Engineer: The target is a bacterial RloB-like protein: MPEKRHFKTRKRVSGVRDPKLIIIAAEGARTERTYFEDMASPGYFYNPRIHVEVLERDATHSAPEAVLQSLDEFYRQYQLKEQDELWLVLDTDRWGTAKLAGIATLCYQKGYLMAASNPCFELWLLLHLRSLDGYSVETLDDFRINRKTGDRTRLERELLALLGEYNKAAPKTEAFLPHVGVAIERARALDIHSEDRWPQDLGTRVYLLAEHIMEREPRVV

The starting minibinder is: MSLEEFEERYYEEAHQFFQGLRQQARAVAEALGGTPELKAAAKRIAEEINRLEDAPILASAEVFDRIFERQERKNPGSMSLFARLRLGLRPDR

A model of the two together, with the target as the first chain:
């Protein structure tokens, strides 16, 4: 709707009681959406000072540029405050280094936060259930490759084996969300080169987004 | 070569170069004893390397302002010599 946007009143009432916005654009439409919506729900980590919004996207458009564009459209449509956050959630295994590097630069320049998972979001889910310390070198290499066999990747098969069921289109988040605290610690421990713009080996930055949704106070800077 | 092909090649080569610098900063810290202080210094150097990689000279003054304000707010006093030199190169606001 390019030409009709400039006719919209783009006014957010400035007030001391406006919730902080955490806006999430995710590469995967169903798994990530269900996870973050449930995480922010009253059943888990609802916080009236924070509004978590997972942007709608067409399931047929998965390119990282399209996900980034949805953040751009939101940014143009709403008057955001300095404390508001726009997050891009994506998997590293679907894209080459050139694309990831370009997206990381654009996120930096636009003030968006990038939560990449290497190889994919299912690694973040796995860390809710187990640390990586218990796996053999051979199994960890299998996770790095994350080969799809039939309709499931290696990490999806691991989740299925641990839970007895796993449906990425409708994940049962009660298997994960009670364990977010330990998942954060496992992901942080795995993120030994946190200065890299995305994890160069098995790792995930989704734990940073989770910490922001949970608003851990007091926070040590 | 198309513009799109050039941009892809540029981002690939730039990533390899700057990732090498981040890796070297970590390697130097380890060679000098790998103390927590040395590792923290290598991390700060790597974060400055990221700012160089991410702030191409063509970025607008408004983009530079968003970059500096966000980083300074996260880590007061974290702006480096490189960031100060970039401020000296921006058009007046």
């Amino acid at each position: 709707m390019p030409e009709k946007r400039h006719f919209k009143t783009r006014k957010r009432v400035s007030g001391v009681r406006d919730p902080k916005l955490i806006i999430i654009a995710a590469e995967g439409a169903r798994t990530e959406r269900t996870y973050f919506e449930d995480m922010a729900s009253p059943g888990y980590f609802y916080n009236p000072r924070i509004h978590v919004e997972v942007l709608e996207r067409d399931a047929t458009h998965s390119a990282p540029e399209a996900v980034l564009q949805s953040l751009d459209e939101f940014y143009r449509q709403y008057q955001l405050k300095e404390q508001d956050e726009l997050w891009l959630v994506l998997d590293t295994d679907r894209w080459g280094t050139a694309k990831l590097a370009g997206i990381a630069t654009l996120c930096y320049q636009k003030g968006y936060l990038m939560a990449a998972s290497n190889p994919c979001f299912e690694l973040w889910l796995l860390l809710h259930l187990r640390s990586l310390d218990g796996y053999s070198v051979e199994t960890l290499d299998d996770f790095r490759i994350n080969r799809k066999t039939g309709d499931r990747t290696r990490l999806e098969r691991e989740l299925l084996a641990l839970l007895g069921e796993y449906n990425k289109a409708a994940p049962k988040t009660e298997a994960f969300l009670p364990h977010v605290g330990v998942a954060i610690e496992r992901a942080r421990a795995l993120d030994i080169h946190s200065e890299d713009r995305w994890p160069q080996d098995l790792g995930t930055r989704v734990y940073l987004l989770a910490e922001h949704i949970m608003e851990r106070e007091p926070r040590v800077v | 070569m198309s513009l799109e092909e050039f941009e892809e090649r540029y981002y690939e080569e730039a990533h390899q170069f700057f990732q090498g610098l981040r890796q070297q900063a970590r390697a130097v810290a380890e060679a000098l004893g790998g103390t927590p202080e040395l590792k923290a210094a290598a991390k700060r150097i790597a974060e400055e390397i990221n700012r160089l990689e991410d702030a191409p000279i063509l970025a607008s003054a408004e983009v530079f302002d968003r970059i500096f304000e966000r980083q300074e707010r996260k880590n007061p006093g974290s702006m480096s010599l490189f960031a100060r030199l970039r401020l000296g190169l921006r058009p007046d606001r």

Analyst: Every structure and binding effect we discuss is a computational prediction, not a measurement.

Engineer: The first candidate is His15→Tyr/Glu72→Ser/Leu81→Gln. In the binder's first helix, His15 rests against the target's Thr97 and Trp198, while the other two make no lasting contact. Does the binder become less sticky?

Analyst: No, it is predicted to be stickier, and becomes the best design so far. In a shifted pose, Tyr15 keeps both contacts, adds target Ala101 and Arg197, and hydrogen-bonds to Gln200. Ser72 stays off the target and Gln81 grazes its Glu65. The larger ring and its hydroxyl plausibly help, though the swaps aren't tested separately.

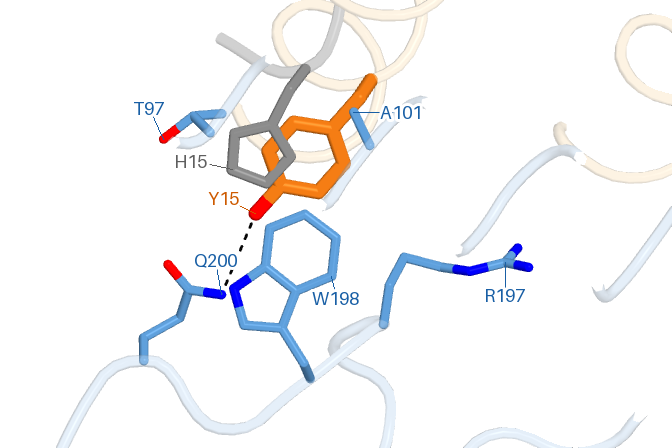
His15→Tyr, with the old side chain gray, the new one orange, and target Thr97, Ala101, Arg197, Trp198 and Gln200 blue. In every panel, a dashed line is a polar contact in that particular model; a bond that most other predictions lack is treated as absent in the text.

Engineer: Next is Tyr15→Ser/Arg22→Tyr/Arg26→Asn/Ala61→Leu. Besides those Tyr15 contacts, both arginines pair with target Asp196, Arg26 also holds His193 and Glu195, and Ala61 meets target Gln109. What happens to the strength of the complex?

Analyst: It is predicted to weaken greatly, with no reliable pose from which to read contacts. Losing the ring along with the salt bridges to an acidic loop is a likely cause.

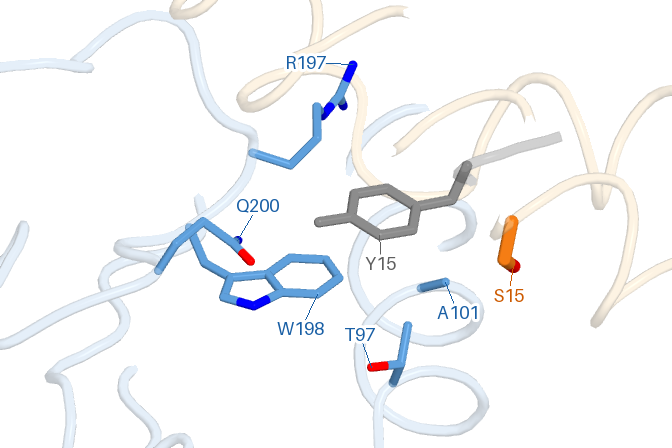
Tyr15→Ser, overlaid on the earlier pose near target Thr97, Ala101, Trp198 and Gln200.

Engineer: Take Glu12→His/Asn50→Ala/Asp54→Gln/Gly88→Ser. Glu12 touches target Ala98, while Asn50, Asp54 and the Gly88 backbone hydrogen-bond to target Glu195, Tyr108 and Arg76, respectively. I need something at least as good as the best design so far. Does this clear the bar?

Analyst: No, its predicted binding falls far short. The binder moves and all three bonds disappear, although Gln54 still touches target Tyr108 and bonds to Arg197. His12 and Ala50 only brush their old partners. The lost bonds may have helped position the binder.

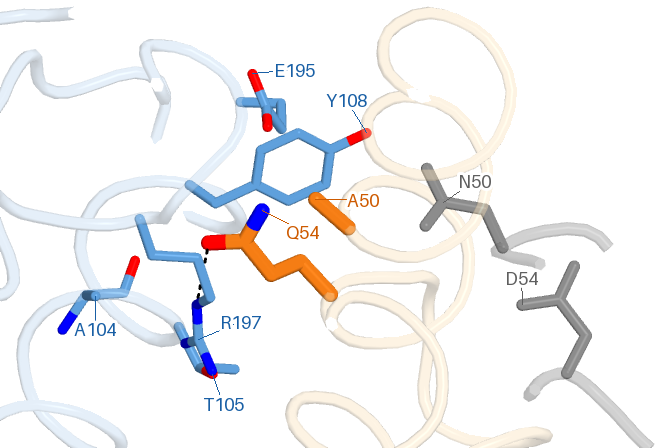
Asp54→Gln/Asn50→Ala in the new pose, near target Tyr108, Glu195 and Arg197.

Engineer: Does Glu12→Ile/Asn50→Tyr/Glu53→Tyr/Ser60→Leu gain or lose affinity? In order, the old residues touch target Ala98, bond to the Glu195 backbone, pair with Arg197 and graze Gln109.

Analyst: It loses a great deal of predicted affinity, and no trustworthy pose emerges. Bulky rings at binder positions 50 and 53 may suit that charged loop poorly, but the blame can't be divided.

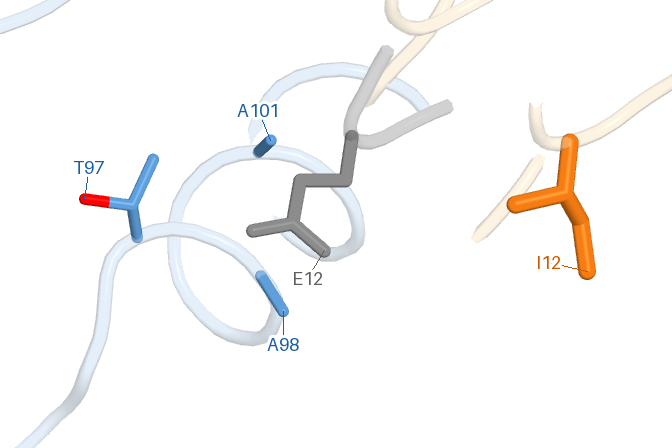
Glu12→Ile, overlaid on the earlier pose near target Thr97, Ala98 and Ala101.

Engineer: In Val28→Leu/Leu52→Arg/Pro56→Val/Ile57→Phe, only Ile57, in the second helix, starts with steady contacts, to target Thr105, Tyr108 and Gln109. Is this binder less sticky?

Analyst: No, it is modelled as stickier, and all four swaps carry forward. The pose changes, with Phe57 lying against target Ala101 and Thr105, small side chains that leave room for a ring. The other three stay off the target, though removing proline may steady the helix, so the credit could be shared.

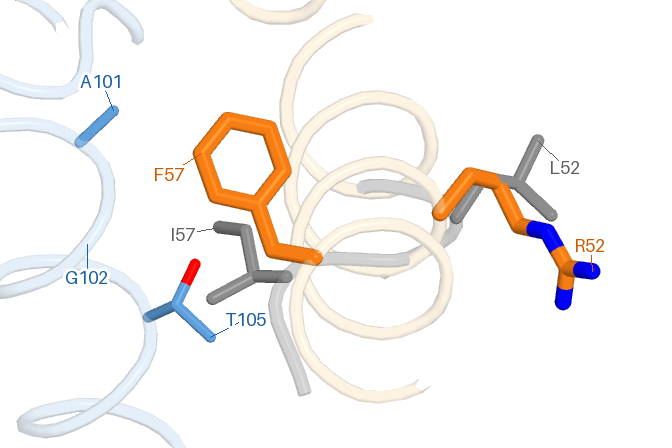
Ile57→Phe/Leu52→Arg in the new pose, with target Ala101, Gly102 and Thr105.

Engineer: Lys43, in the binder's second helix, hydrogen-bonds to target Ser194. What does Lys43→Met alone do to the complex?

Analyst: It weakens it, by prediction. Met43 leans on target Ser194 and Glu195, but its side chain cannot donate a hydrogen bond, and binder Asn50 loses its bond to the Glu195 backbone. This acidic loop probably prefers a positive, polar neighbor.

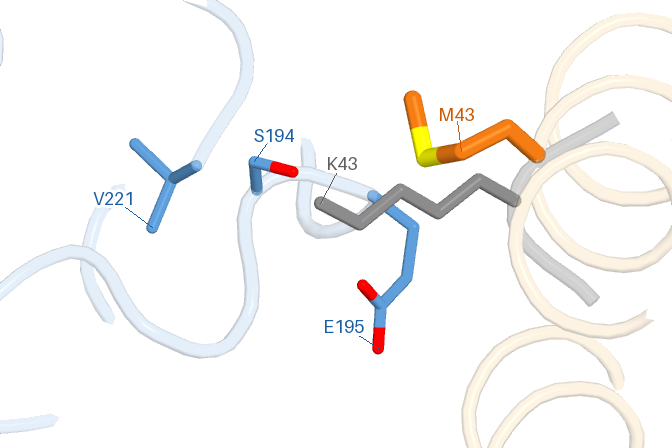
Lys43→Met beside target Ser194, Glu195 and Val221.

Engineer: Glu47, a turn along that helix, has no lasting target contact. Does Glu47→Arg at least equal the best design so far?

Analyst: Yes, predicted binding about matches it, but the swap isn't kept. Arg47 finds no steady partner either, which probably explains why reversing the charge matters so little.

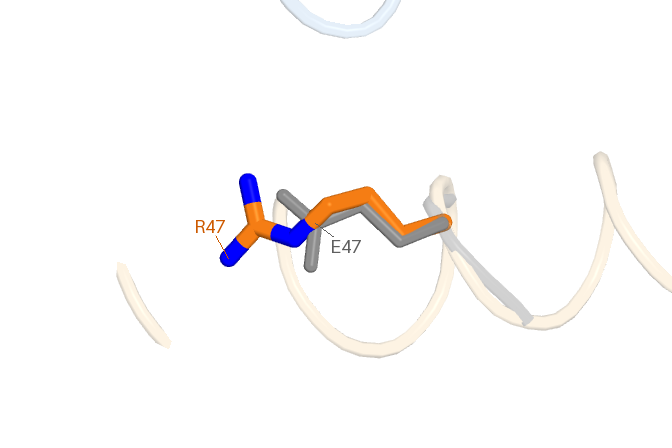
Glu47→Arg, with no target residue near enough to draw.

Engineer: Now Leu58→Phe/Leu85→Val/Arg86→Tyr. Leu58 sits against target Thr105 and Gln109. From the third helix, Leu85 meets target Glu65, Ile103 and Leu106, while Arg86 touches Leu106 and bonds to Gln109. Is affinity gained or lost?

Analyst: Computed affinity drops sharply. As the binder shifts, Phe58 only skims target Gln109, Val85 retains just Glu65, and Tyr86 moves to Gly102 and the Ala98 backbone. Valine may be too short to reach the hydrophobic patch, although the other swaps also give up contacts.

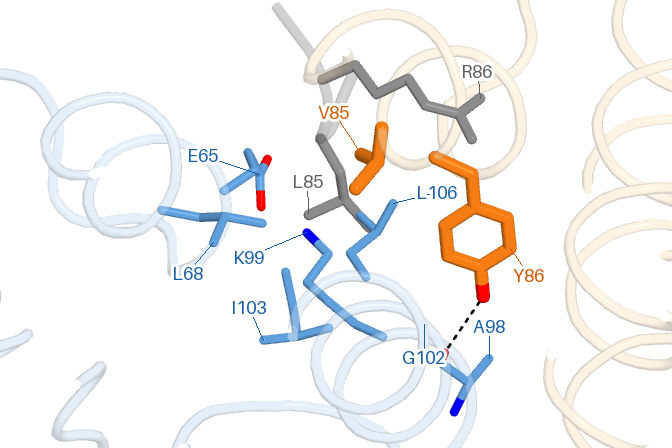
Leu85→Val/Arg86→Tyr near target Glu65, Ala98, Gly102, Ile103 and Leu106.

Engineer: With Asp54→Asn/Phe82→Trp/Pro91→Tyr, does stickiness fall? Asp54 bonds to target Thr105, touches Tyr108 and forms a salt bridge with Arg197. Phe82 covers target Gly102, Thr105 and Leu106, and Pro91 meets Glu65.

Analyst: Yes, the binder is expected to be less sticky. Trp82 covers the same residues, while Tyr91 hardly reaches target Glu65. Asn54 hydrogen-bonds to target Thr105 and Arg197, but a neutral amide cannot form the salt bridge, which may be part of the cost.

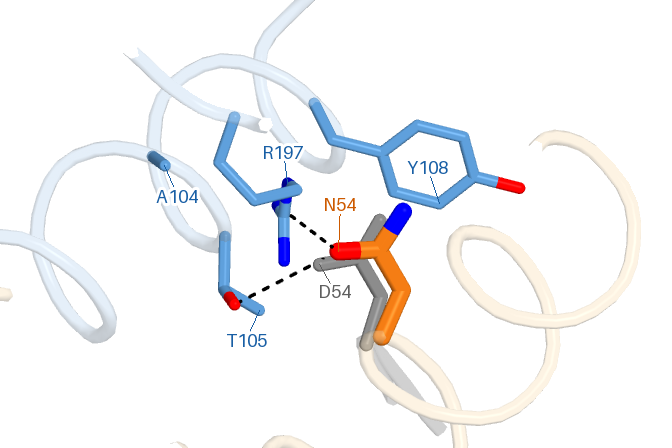
Asp54→Asn among target Ala104, Thr105, Tyr108 and Arg197.

Engineer: Gln81→Leu restores the starting residue in the third helix, where glutamine now bonds to the backbone of target Ala98. How does the strength of the complex change?

Analyst: It is predicted to rise, making this the best design so far. Leu81 nestles against target Ala98, binder Glu12 regains contact there, and binder Leu85 reaches target Gly102. Nonpolar contact seems to suit this alanine better than the hydrogen bond does. A swap carried along in a winning group can still be worth undoing.

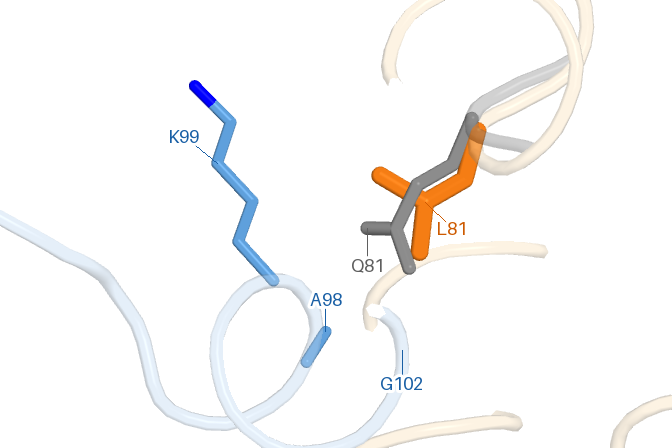
Gln81→Leu beside target Ala98, Lys99 and Gly102.

Engineer: Consider Gln19→Phe/Glu53→Phe/Leu58→Tyr/Arg86→Lys. Gln19 bonds to target Asp196, Glu53 pairs with target Arg197, and Leu58 and Arg86 both engage target Gln109. Does it hold up against the best design so far?

Analyst: No, modelled binding falls short. Phe19 touches target Gln200, Phe53 touches Ala101, and Tyr58 adds Leu106 and a bond to Gln109, while Lys86 lets go. The new packing apparently fails to repay the lost polar links.

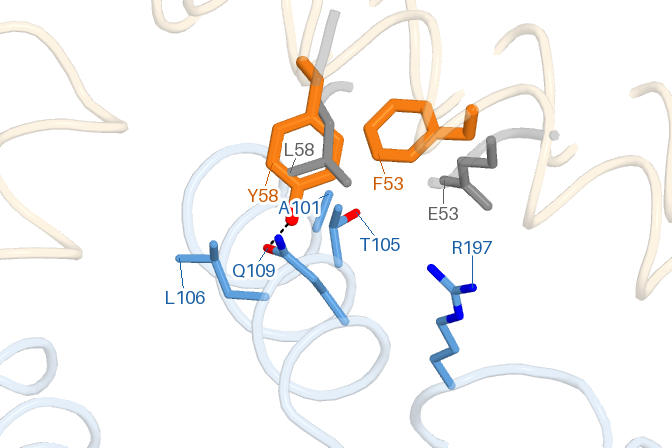
Leu58→Tyr/Glu53→Phe near target Ala101, Leu106, Gln109 and Arg197.

Engineer: Which way does affinity go with Asp54→Pro/Leu81→Tyr/Phe82→Met/Arg90→Leu? On the target, Asp54 holds Thr105, Tyr108 and Arg197, Leu81 meets Ala98, Phe82 covers the Gly102 patch, and Arg90 touches Ala63.

Analyst: Far down, in the prediction. The pose moves, and Pro54 keeps some packing but neither the hydrogen bond nor the salt bridge. Tyr81 relocates to target Gln69, Met82 slides toward Glu65 and Leu68, and Leu90 disengages. Proline may also distort the second helix.

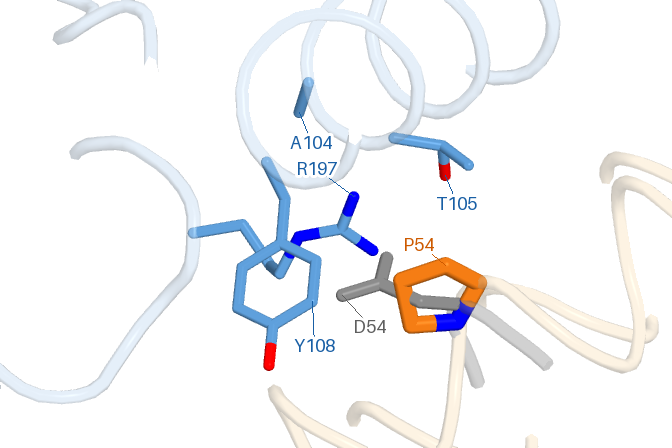
Asp54→Pro beside target Thr105, Tyr108 and Arg197.

Engineer: Lys43→Met comes up again, now with the lysine resting on target Glu195 instead of bonding to Ser194. Is the binder less sticky here?

Analyst: Yes, it is again predicted to be less sticky. Met43 touches both residues, and binder Asn50 once more loses its backbone bond to target Glu195. The Ser194 bond therefore can't explain both results, whereas the lost charge or the disturbed Asn50 could.

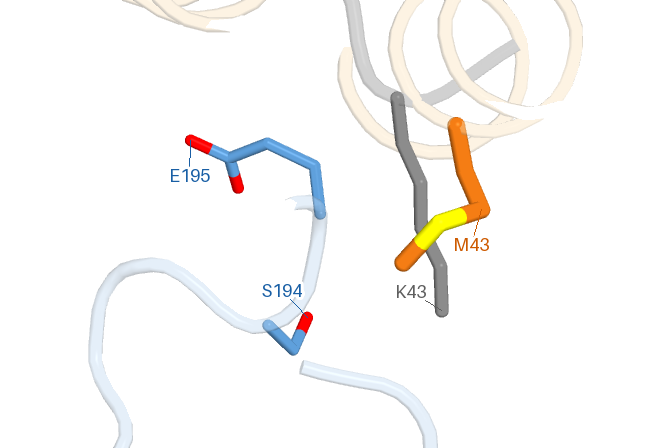
Lys43→Met next to target Ser194 and Glu195.

Engineer: What does Glu30→Asp/Glu53→Ile/Asp54→Glu do to the complex? Glu30 has no steady contact, while Glu53 and Asp54 both pair with target Arg197.

Analyst: It greatly weakens the modelled complex. Asp30 stays clear, and Ile53 scarcely reaches the arginine. Glu54 keeps its salt bridge but lacks aspartate's bond to target Thr105, so side-chain length may matter there, on top of the charge lost next door.

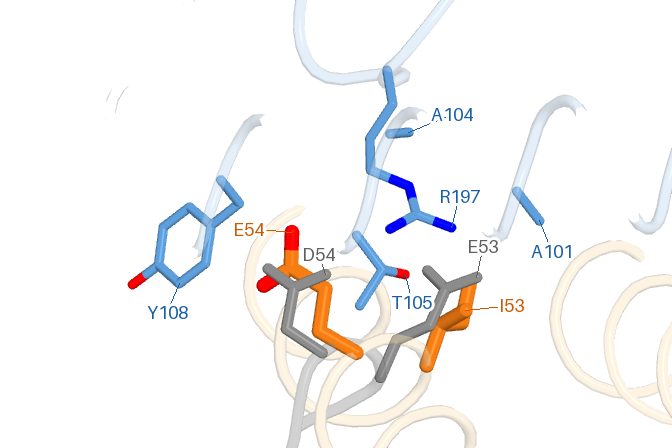
Asp54→Glu/Glu53→Ile near target Ala101, Thr105, Tyr108 and Arg197.

Engineer: Tyr11, in the binder's first helix, lies against target Ala98. Is Tyr11→Phe at least as good as the best design so far?

Analyst: Yes, it is about level in predicted binding, though tyrosine stays. Phe11 makes the same contact, suggesting that the hydroxyl adds little in this pose.

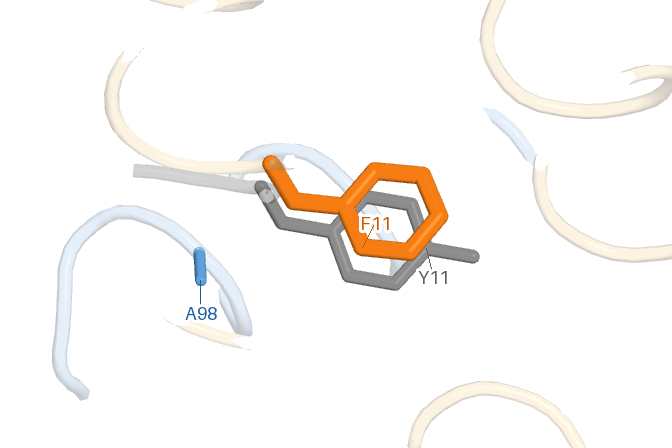
Tyr11→Phe beside target Ala98.

Engineer: Leu89, in a binder loop, just brushes target Glu65. Does Leu89→Asp gain or lose affinity?

Analyst: Neither; computed affinity is roughly conserved, and the swap isn't adopted. Asp89 approaches the target's similarly charged Asp72, but a peripheral loop may be loose enough to tolerate that.

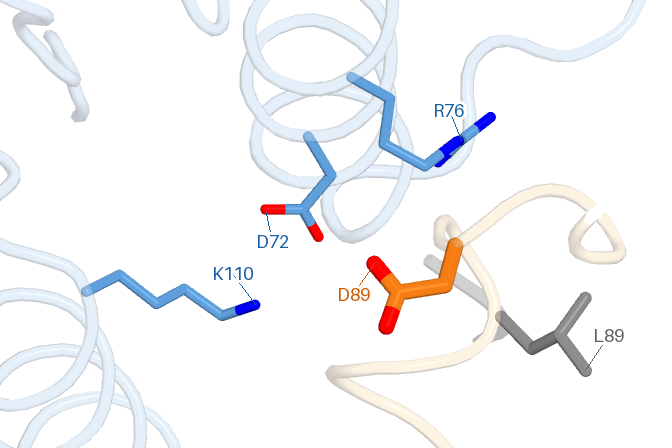
Leu89→Asp in the new pose, with target Asp72, Arg76 and Lys110.

Engineer: In Arg22→Glu/Arg51→Pro/Leu87→Arg, both old arginines sit near the target's positive Arg197. Arg51 also touches target Tyr108, and Leu87 grazes Gln69. Does the binder lose stickiness?

Analyst: Yes, the predicted loss is large, and the pose is too uncertain to describe. Any relief from repulsion may be outweighed by proline disrupting the second helix, or by Glu22 facing the target's acidic loop.

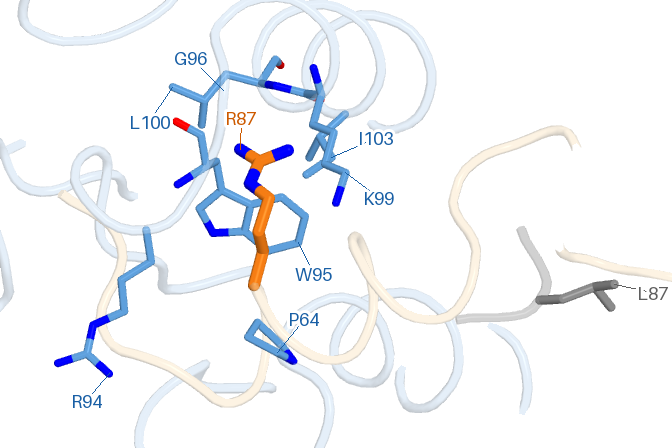
Leu87→Arg, overlaid on the earlier pose near target Pro64, Trp95, Lys99 and Ile103.

Engineer: And Glu12→Asp/Leu81→Lys/Gly88→Tyr/Leu89→Lys? Glu12 and Leu81 touch target Ala98, while the two loop residues skim the area around target Glu65. What becomes of the complex's strength?

Analyst: It is expected to fall steeply. Tyr88 gains target Gln69, Asp72, Arg76 and Lys110, but Asp12 and Lys89 make only glancing contact and Lys81 disengages. New loop contacts apparently don't make up for the looser hold on Ala98 and binder Arg86's lost bond to target Gln109.

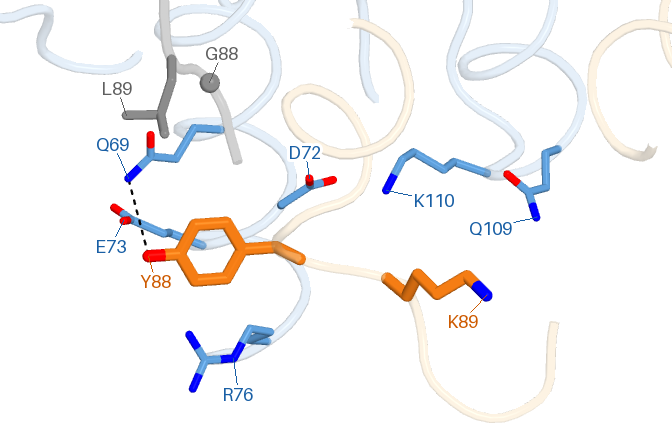
Gly88→Tyr/Leu89→Lys in the new pose, near target Gln69, Asp72, Arg76 and Lys110.

Engineer: Which design is best overall?

Analyst: The one carrying His15→Tyr/Val28→Leu/Leu52→Arg/Pro56→Val/Ile57→Phe/Glu72→Ser, with Leu81 restored. It has a confidently modelled interface and is predicted to bind far better than the start. Its sequence is: MSLEEFEERYYEEAYQFFQGLRQQARALAEALGGTPELKAAAKRIAEEINRREDAVFLASAEVFDRIFERQSRKNPGSMSLFARLRLGLRPDR

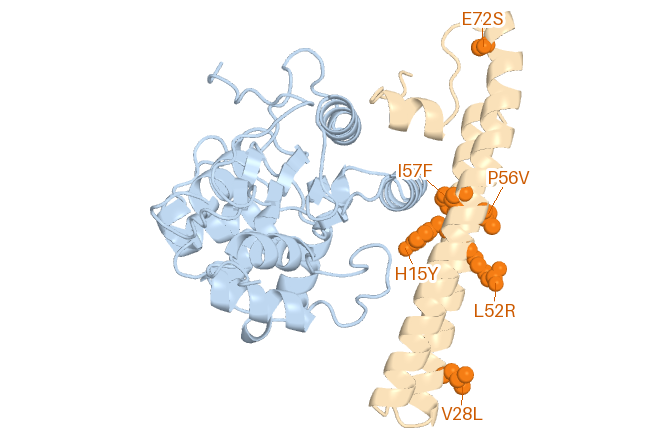
The final complex, with the target pale blue, the binder pale orange, and side chains that differ from the start as orange spheres.

Engineer: So what does this target want from a binder?

Analyst: The predictions favor charged and polar partners for the target's loop from His193 to Arg197. The binder supplies positive Arg26 and Lys43 near the acids, hydrogen bonds from Gln19 and Asn50, and negative Glu53 and Asp54 for the arginine. Along the target helix from Thr97 to Gln109, they favor the binder's aromatic Tyr15, Phe57 and Phe82, leucines at 58, 81 and 85, and a hydrogen bond from Arg86.

Among these preferences, only Lys43 and Leu81 are isolated by single swaps; the rest are inferred from contacts and grouped changes. The predictions argue against trading the polar links for hydrophobic bulk, putting proline in the second helix, or replacing Asp54, since every candidate that changes it fares worse.